A minibinder against the ribonuclease P protein of Chloroflexus aurantiacus

The starting design is a helical minibinder of 78 residues that lays its first two helices against the protein component of ribonuclease P from Chloroflexus aurantiacus.

Target sequence: MRRAYRLRRPEQFRRVRQEGRTFTSPWLILTVAPARRRTLRCGFVVSRRVGGAVQRNRARRRVREAVRLLLPRLTAGYDMVFTIRTPEVIDAPFTQLQDDITALLRQACLLPAPTNETVSPVSDTPLPQHERGSQ

Starting binder sequence: QEEEEEEEEEEEVRRLSSSFFITIAELYLENEELDPDSEAARFYGSLLEEFIDIFDEALRSGDYAAFKRRRARLRARL

The predicted pose of the binder on its target:
Amino acid sequence: MRRAYRLRRPEQFRRVRQEGRTFTSPWLILTVAPARRRTLRCGFVVSRRVGGAVQRNRARRRVREAVRLLLPRLTAGYDMVFTIRTPEVIDAPFTQLQDDITALLRQACLLPAPTNETVSPVSDTPLPQHERGSQ
Amino acid sequence: QEEEEEEEEEEEVRRLSSSFFITIAELYLENEELDPDSEAARFYGSLLEEFIDIFDEALRSGDYAAFKRRRARLRARL
Repeated sequence: MRRAYRLRRPEQFRRVRQEGRTFTSPWLILTVAPARRRTLRCGFVVSRRVGGAVQRNRARRRVREAVRLLLPRLTAGYDMVFTIRTPEVIDAPFTQLQDDITALLRQACLLPAPTNETVSPVSDTPLPQHERGSQ
Repeated sequence: QEEEEEEEEEEEVRRLSSSFFITIAELYLENEELDPDSEAARFYGSLLEEFIDIFDEALRSGDYAAFKRRRARLRARL
């Protein structure tokens, strides 16, 4: 993960403490808060119940990589902390880990609808937002 | 009506938990990078585990008053 996307210093965490929201899955806990900048930063914390240092580093790397692949699609202006709570993350199929993280990010409203230009005969850019006519 | 109040209390628990998860994450990550076997890393890792348990119990049981008391006790140790 690029350093600009990483929550690492105590001062960077301070603002998340006041306005954050928490979302859960069986494997992960996601905490999200608005950032004061138009940046997107992620921290990754591993419960010691996952195992020893080698196992925890492996779990952290797997989750960080799954999040990294989603970063270009995430809404900017937020700080996030992923807490890894179970050793199952170490050996889970990577696609299942990606699905779990995607579901958390959707609950947090950080993952907008994917661009679907290539498969539909309606290739014009329908607005992904609602444009409701008054009825 | 009681369901709406319970939903509001659960959301408050989730908001209060965010602050605590972030505080522990900051301290745990900082110490784990320096020395994952240090007493400080073990202390904040243990706090993280205790808070995960308190948070999960609150969501499972709906006993949000106990959550607030236990969170305050853990916070005082920071």

The binder's first helix runs from the target's G20, R21 and T22, across a nonpolar patch that includes I29 and V45, to R56. Its second helix reaches the target's T24, R48, R49 and R85. All structures and binding changes here are computed by a structure prediction model, and none is measured. Each candidate carries mutations in the binder and is compared with its parent, the best design so far.

The first candidate changes R to P at position 42 and F to N at position 55. Binder R42 lies near the like-charged target R48, and binder F55 rests on target T22 and T24. The predicted takeaway is that binding deteriorates sharply. No reliable bound arrangement emerges. Proline may disturb the second helix, or asparagine may poorly replace the ring's broad surface.

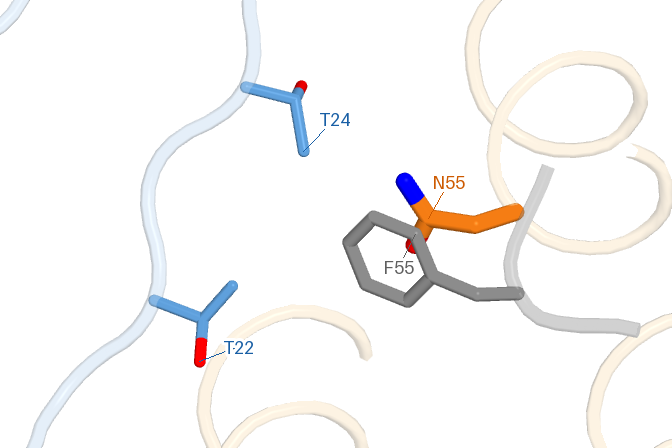
F to N at position 55 beside target T22 and T24, with the old side chain gray, the new one orange and target residues blue. These views use one predicted model apiece and draw its polar contacts as dashes; the text goes by what most predictions agree on, which may be fewer bonds.

The next candidate changes F to L at position 21, which contacts target T22 and I29, and L to Q at position 29, which contacts target F44 and V45. Versus the parent, it is predicted to be the stronger binder, and it becomes the new parent. Binder L21 only grazes the target, while Q29 hydrogen bonds to the backbone of target F44. Satisfying an exposed strand backbone may explain the gain, though neither mutation is tested alone.

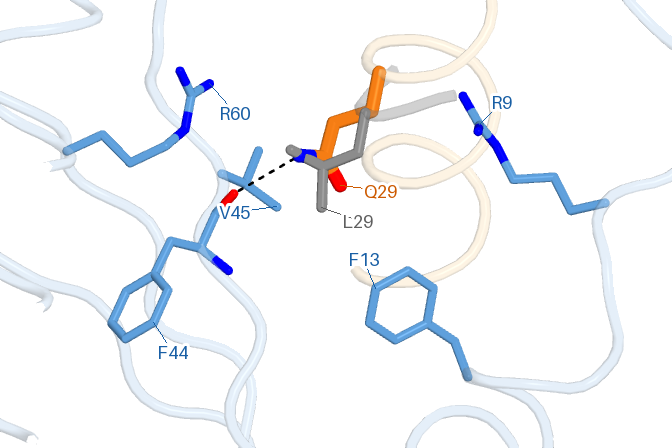
L to Q at position 29, with target F13, F44 and V45.

Another candidate changes L to V at position 27 and E to S at position 49. Binder L27 leans on target R6, and E49 holds target R49 by a salt bridge and a hydrogen bond to its backbone. The model expects diminished binding, so the parent stays. Binder V27 has no lasting contact, and S49 merely brushes target S47, R48 and R49. Both replacements are probably too short, and serine also gives up a complementary charge.

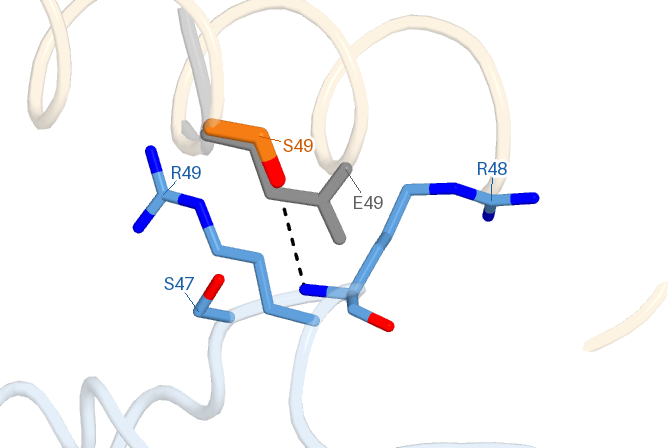
E to S at position 49, with target S47, R48 and R49.

Next come E to D at position 26 and F to Y at position 55. Binder E26 lies against target F13 and pairs with target R17, while F55 covers target T22 and T24. With these in the binder, predicted affinity falls steeply. Both new residues make only glancing contact, and the salt bridge is gone. Even conservative changes can matter: aspartate may lack the reach, and tyrosine's hydroxyl may displace the ring.

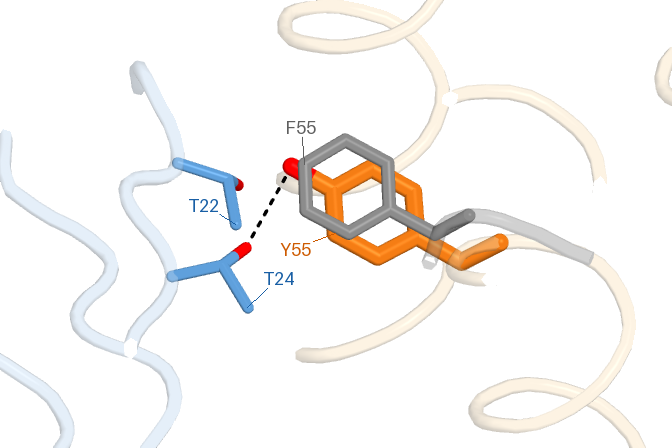
F to Y at position 55, with target T22 and T24.

The following candidate changes L to A at position 59, where the leucine just reaches target T24. Think of this as a predicted downgrade to binding. Alanine keeps no steady contact. The leucine may help cover the edge of the interface or support the nearby binder F55, although so light a contact is an incomplete explanation.

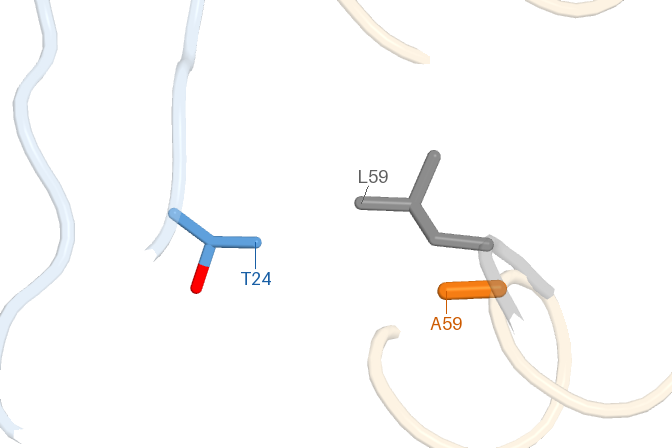
L to A at position 59, with target T24.

Next are Y to L at position 44, which has no steady target contact, and R to P at position 77, which grazes target R2. In the modelled complex, the pair is strongly affinity-reducing. The model cannot place the binder with confidence. Lost contacts hardly account for this, so an effect on the binder's own fold is possible.

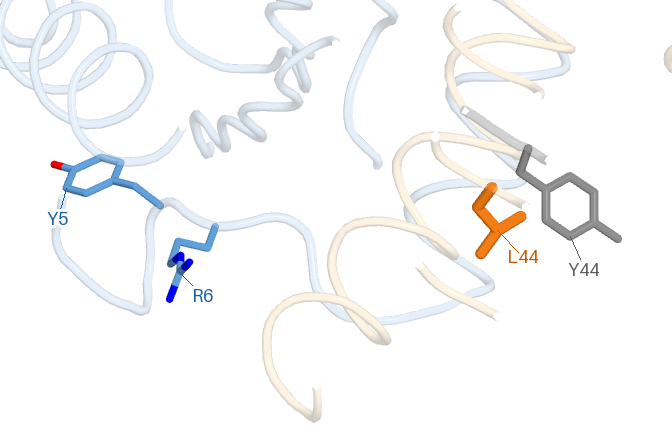
Y to L at position 44, with target Y5 and R6.

Another candidate changes R to Y at position 14, A to V at position 25, E to D at position 32 and P to A at position 36. Binder R14 hydrogen bonds to target T22 and lies along F23, and A25 sits on target V45. Binder E32 pairs with target R48 and R56, and the backbone of P36 bonds to that same R48. The predicted result is that binding deteriorates badly. Binder Y14 retains only packing on target T22, and D32 and A36 disengage. Binder V25 adds contact with target V81, but the lost polar links probably outweigh it.

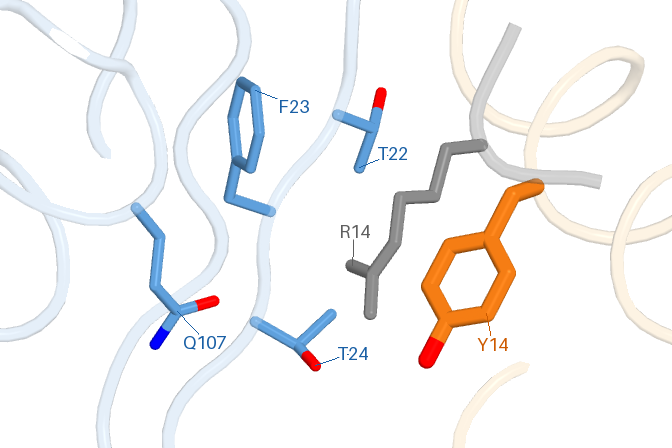
R to Y at position 14, with target T22, F23 and T24.

The next mutation is D to P at position 56, where the aspartate forms a salt bridge with target R85. This variant is probably the stronger binder in the model's view, and it is carried forward. Proline packs against target T24 and R85, and binder S17 gains contact with target T22. Although proline often disrupts helices, its compact nonpolar ring appears to be worth more here than the charge pair.

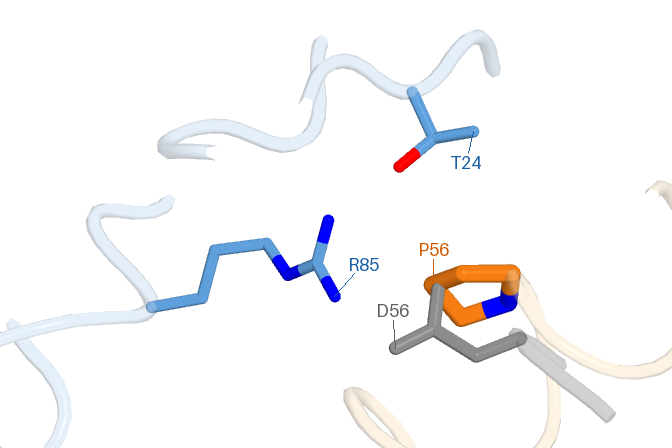
D to P at position 56, with target T24 and R85.

The following candidate changes S to A at position 18 and S to N at position 19. Binder S18 touches target G20 and hydrogen bonds to V16 and T22, while S19 bonds backbone to backbone with target R17. The model expects improved binding, and both mutations join the parent. Binder A18 nestles against target G20 and R21, N19 bonds to the backbone of target R17, and L21 settles on target I29. Alanine may favor the helix and fit the tight space, while asparagine suits an exposed backbone, but their shares are unresolved.

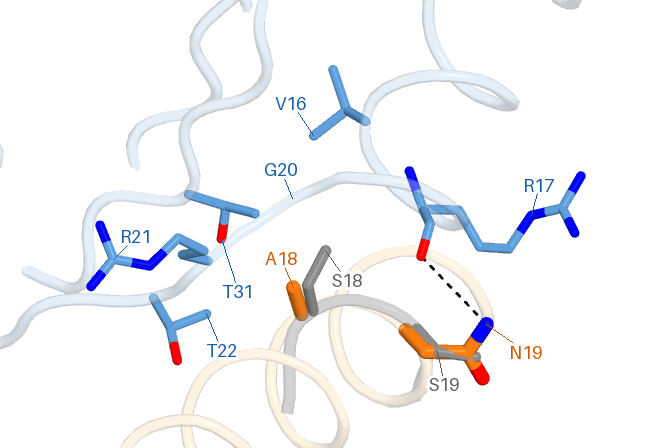
S to A at position 18 and S to N at position 19, with target R17, G20, R21 and T22.

Next come R to M at position 14, T to W at position 23, A to V at position 25 and I to W at position 52. Binder R14 engages target R21, T22 and F23, and T23 skims target R17. Binder A25 meets target V45, and I52 lies among target I29, R49 and R85. With these mutations, predicted affinity drops heavily. No dependable pose is found. The added bulk may crowd the interface, and methionine lacks arginine's hydrogen-bonding tip.

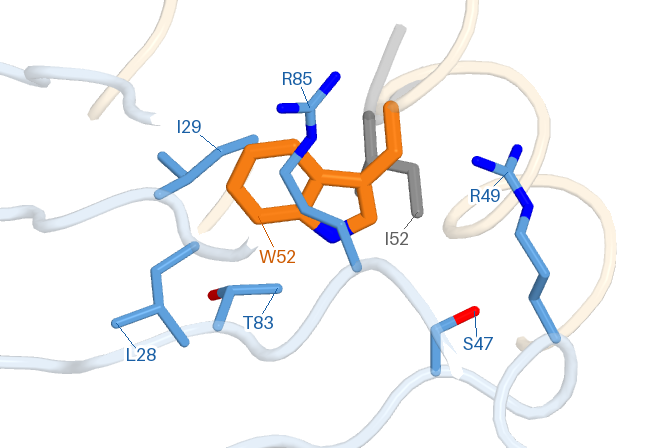
I to W at position 52, overlaid on the parent's pose, with target I29, R49 and R85.

Another candidate changes E to T at position 2, E to A at position 8, V to A at position 13 and R to A at position 73. Of these, only binder V13 reaches the target, lightly at T22. The set counts as a predicted upgrade and becomes the parent. None of the new residues holds a contact, while binder I52 shifts from target I29 to T83. The contacts do not explain the gain, which might arise from alanine's preference for helices.

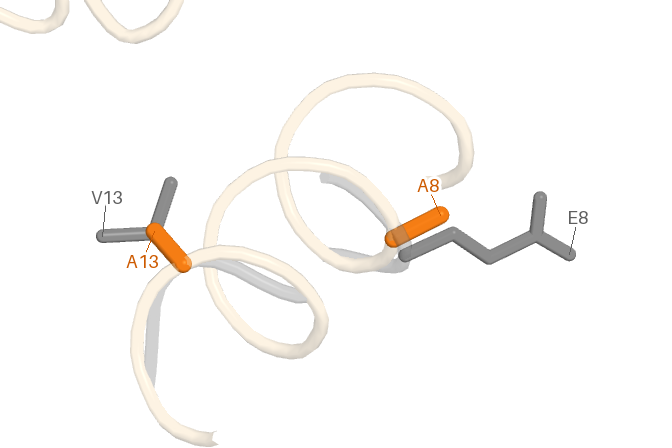
E to A at position 8 and V to A at position 13, with no target residue close enough to draw.

Next are E to R at position 11, which forms a salt bridge with target R21, and L to E at position 48, which rests on target S47. For the computed complex, this is a large affinity-reducing change. The binder shifts, its R11 loses contact, and its R14 gives up a backbone bond to target T22. Binder E48 does hydrogen bond to target S47. Charge reversal opposite an arginine is a plausible cause, as is putting an acid where leucine packed.

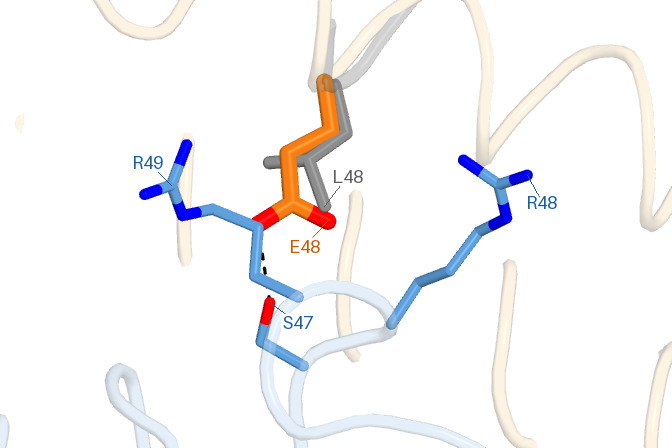
L to E at position 48, with target S47, R48 and R49.

The next mutation is R to H at position 15. This arginine bonds to the backbone of target E19 and lies against target R21 despite their like charges. The prediction is that binding holds about steady, and the parent is kept. Histidine still contacts target R21 and bonds to the backbone of G20 instead, so it seems to do an equivalent job.

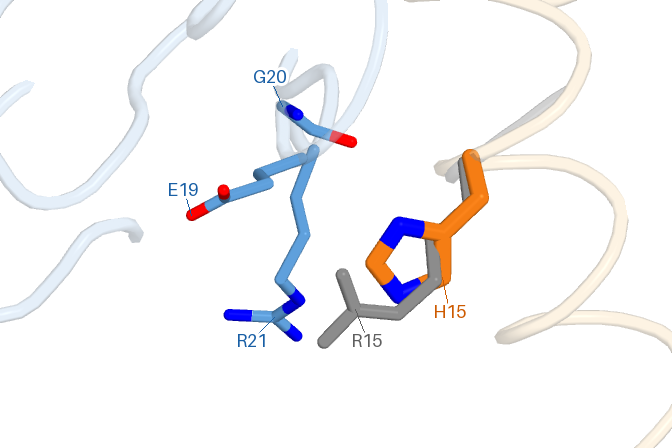
R to H at position 15, with target E19, G20 and R21.

The following mutation is R to A at position 14, where the arginine stretches along target R21 and F23 and hydrogen bonds to T22. Versus the parent, this is predicted to be a much weaker binder. Alanine keeps the bonds made by the binder's backbone but loses the side chain's packing and its bond to the backbone of target T22. This single mutation suggests that those contacts outweigh any repulsion from target R21, and it may partly explain the earlier results with tyrosine and methionine.

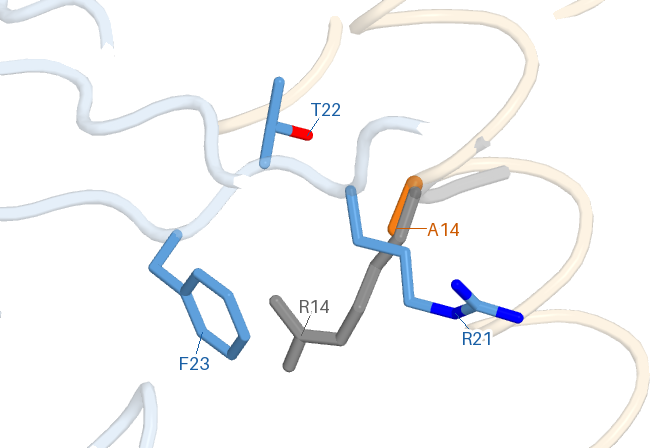
R to A at position 14, with target R21, T22 and F23.

Another candidate changes E to F at position 11, E to Q at position 26, P to F at position 36 and E to Q at position 49. Binder E11 and E26 pair with target R21 and R17, respectively, while P36 and E49 both touch target R48. The model expects greatly diminished binding. It settles on no convincing complex. Removing several acids facing an arginine-rich surface is a likely cause, though the loop mutation may contribute.

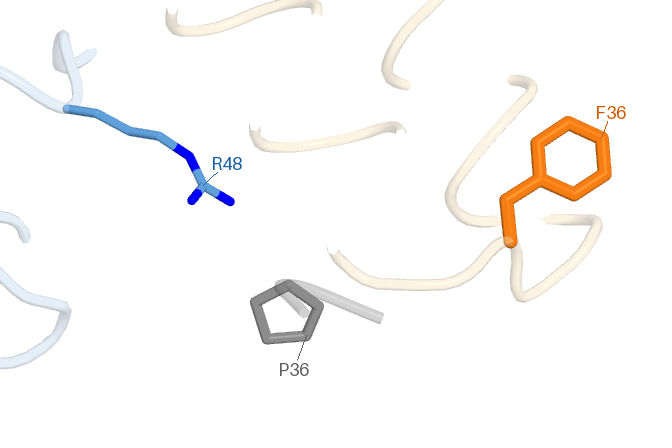
P to F at position 36, overlaid on the parent's pose, with target R48.

The next mutation is N to V at position 19, where asparagine bonds to the backbone of target R17. With valine in place, predicted affinity falls sharply. It only brushes target V16 and R17, and binder R15 loses its contact with target R21. Valine's side chain cannot hydrogen bond, and its branching may fit poorly where serine and asparagine are accommodated.

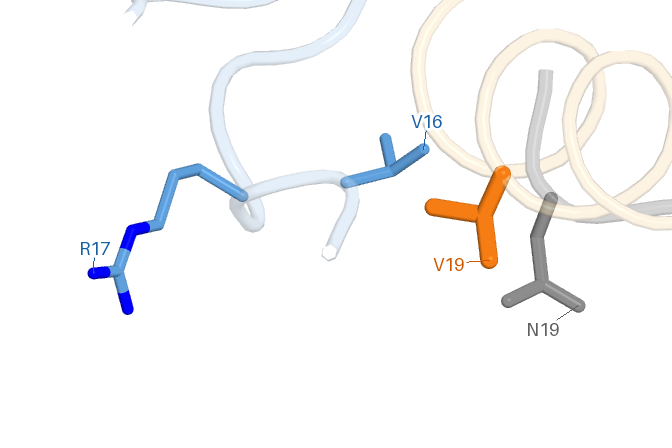
N to V at position 19, with target V16 and R17.

Next come R to A at position 14, E to P at position 26, R to K at position 42 and L to I at position 48. Binder R14 spans target R21 to F23, and E26 meets target F13 and R17. Binder R42 is near target R48, and L48 touches target S47. The combination is a major predicted downgrade. Binder A14 keeps only a backbone bond to target T22, P26 meets target L7, K42 disengages and I48 moves to target V45. Alanine at position 14 could suffice to explain this, and proline may also strain the first helix.

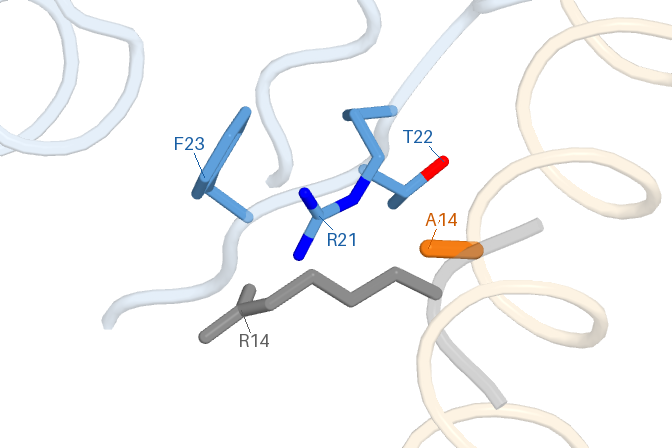
R to A at position 14, with target R21, T22 and F23.

Another candidate changes D to K at position 53, which pairs with target R49 and R85, and F to Y at position 55, which lies on target T22 and T24. In the model, these are strongly affinity-reducing. The binder's placement becomes uncertain. Lysine would face positive charges that aspartate complemented, and tyrosine may again fit poorly.

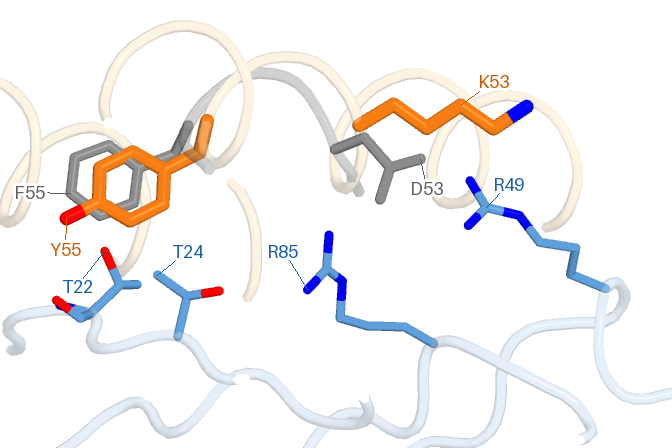
D to K at position 53 and F to Y at position 55, with target T22, T24, R49 and R85.

The best design overall is the parent formed by the mutations at positions 2, 8, 13 and 73. It also carries A18, N19, L21, Q29 and P56. Its interface is confidently modelled, and it is predicted to bind far better than the start.

Final binder sequence: QTEEEEEAEEEEARRLSANFLITIAELYQENEELDPDSEAARFYGSLLEEFIDIFPEALRSGDYAAFKRRRAALRARL

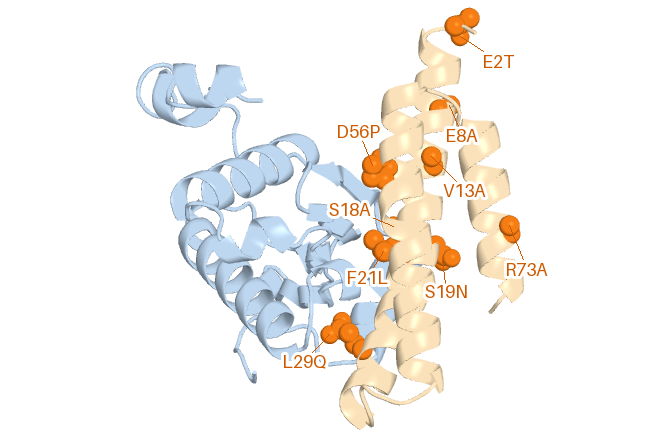
The final complex, with the target pale blue, the binder pale orange and side chains that differ from the start as orange spheres.

For this target, the predictions favor a binder that hydrogen bonds to exposed backbone. Single mutations support arginine at position 14, against target R21 to F23, and asparagine over valine at position 19, by target R17. Position 15 accepts arginine or histidine. Small A18 near target G20 and polar Q29 beside target F44 are favored as parts of paired changes. Near target T24, the predictions prefer nonpolar residues: proline at position 56, leucine at 59 and probably phenylalanine at 55, which was never mutated alone. Binder L21, I22, A25 and I52 supply the central packing.

Around that center, the predictions favor acids at binder positions 11, 26, 32, 49 and 53, facing the target's arginines, although this evidence comes from combined mutations. They argue against shortening, neutralizing or reversing those acids, against adding bulk to the center, and against trimming R14. Proline at positions 26, 42 and 77 appears only in poorly predicted candidates, so its benefit at position 56 is best treated as specific to that site.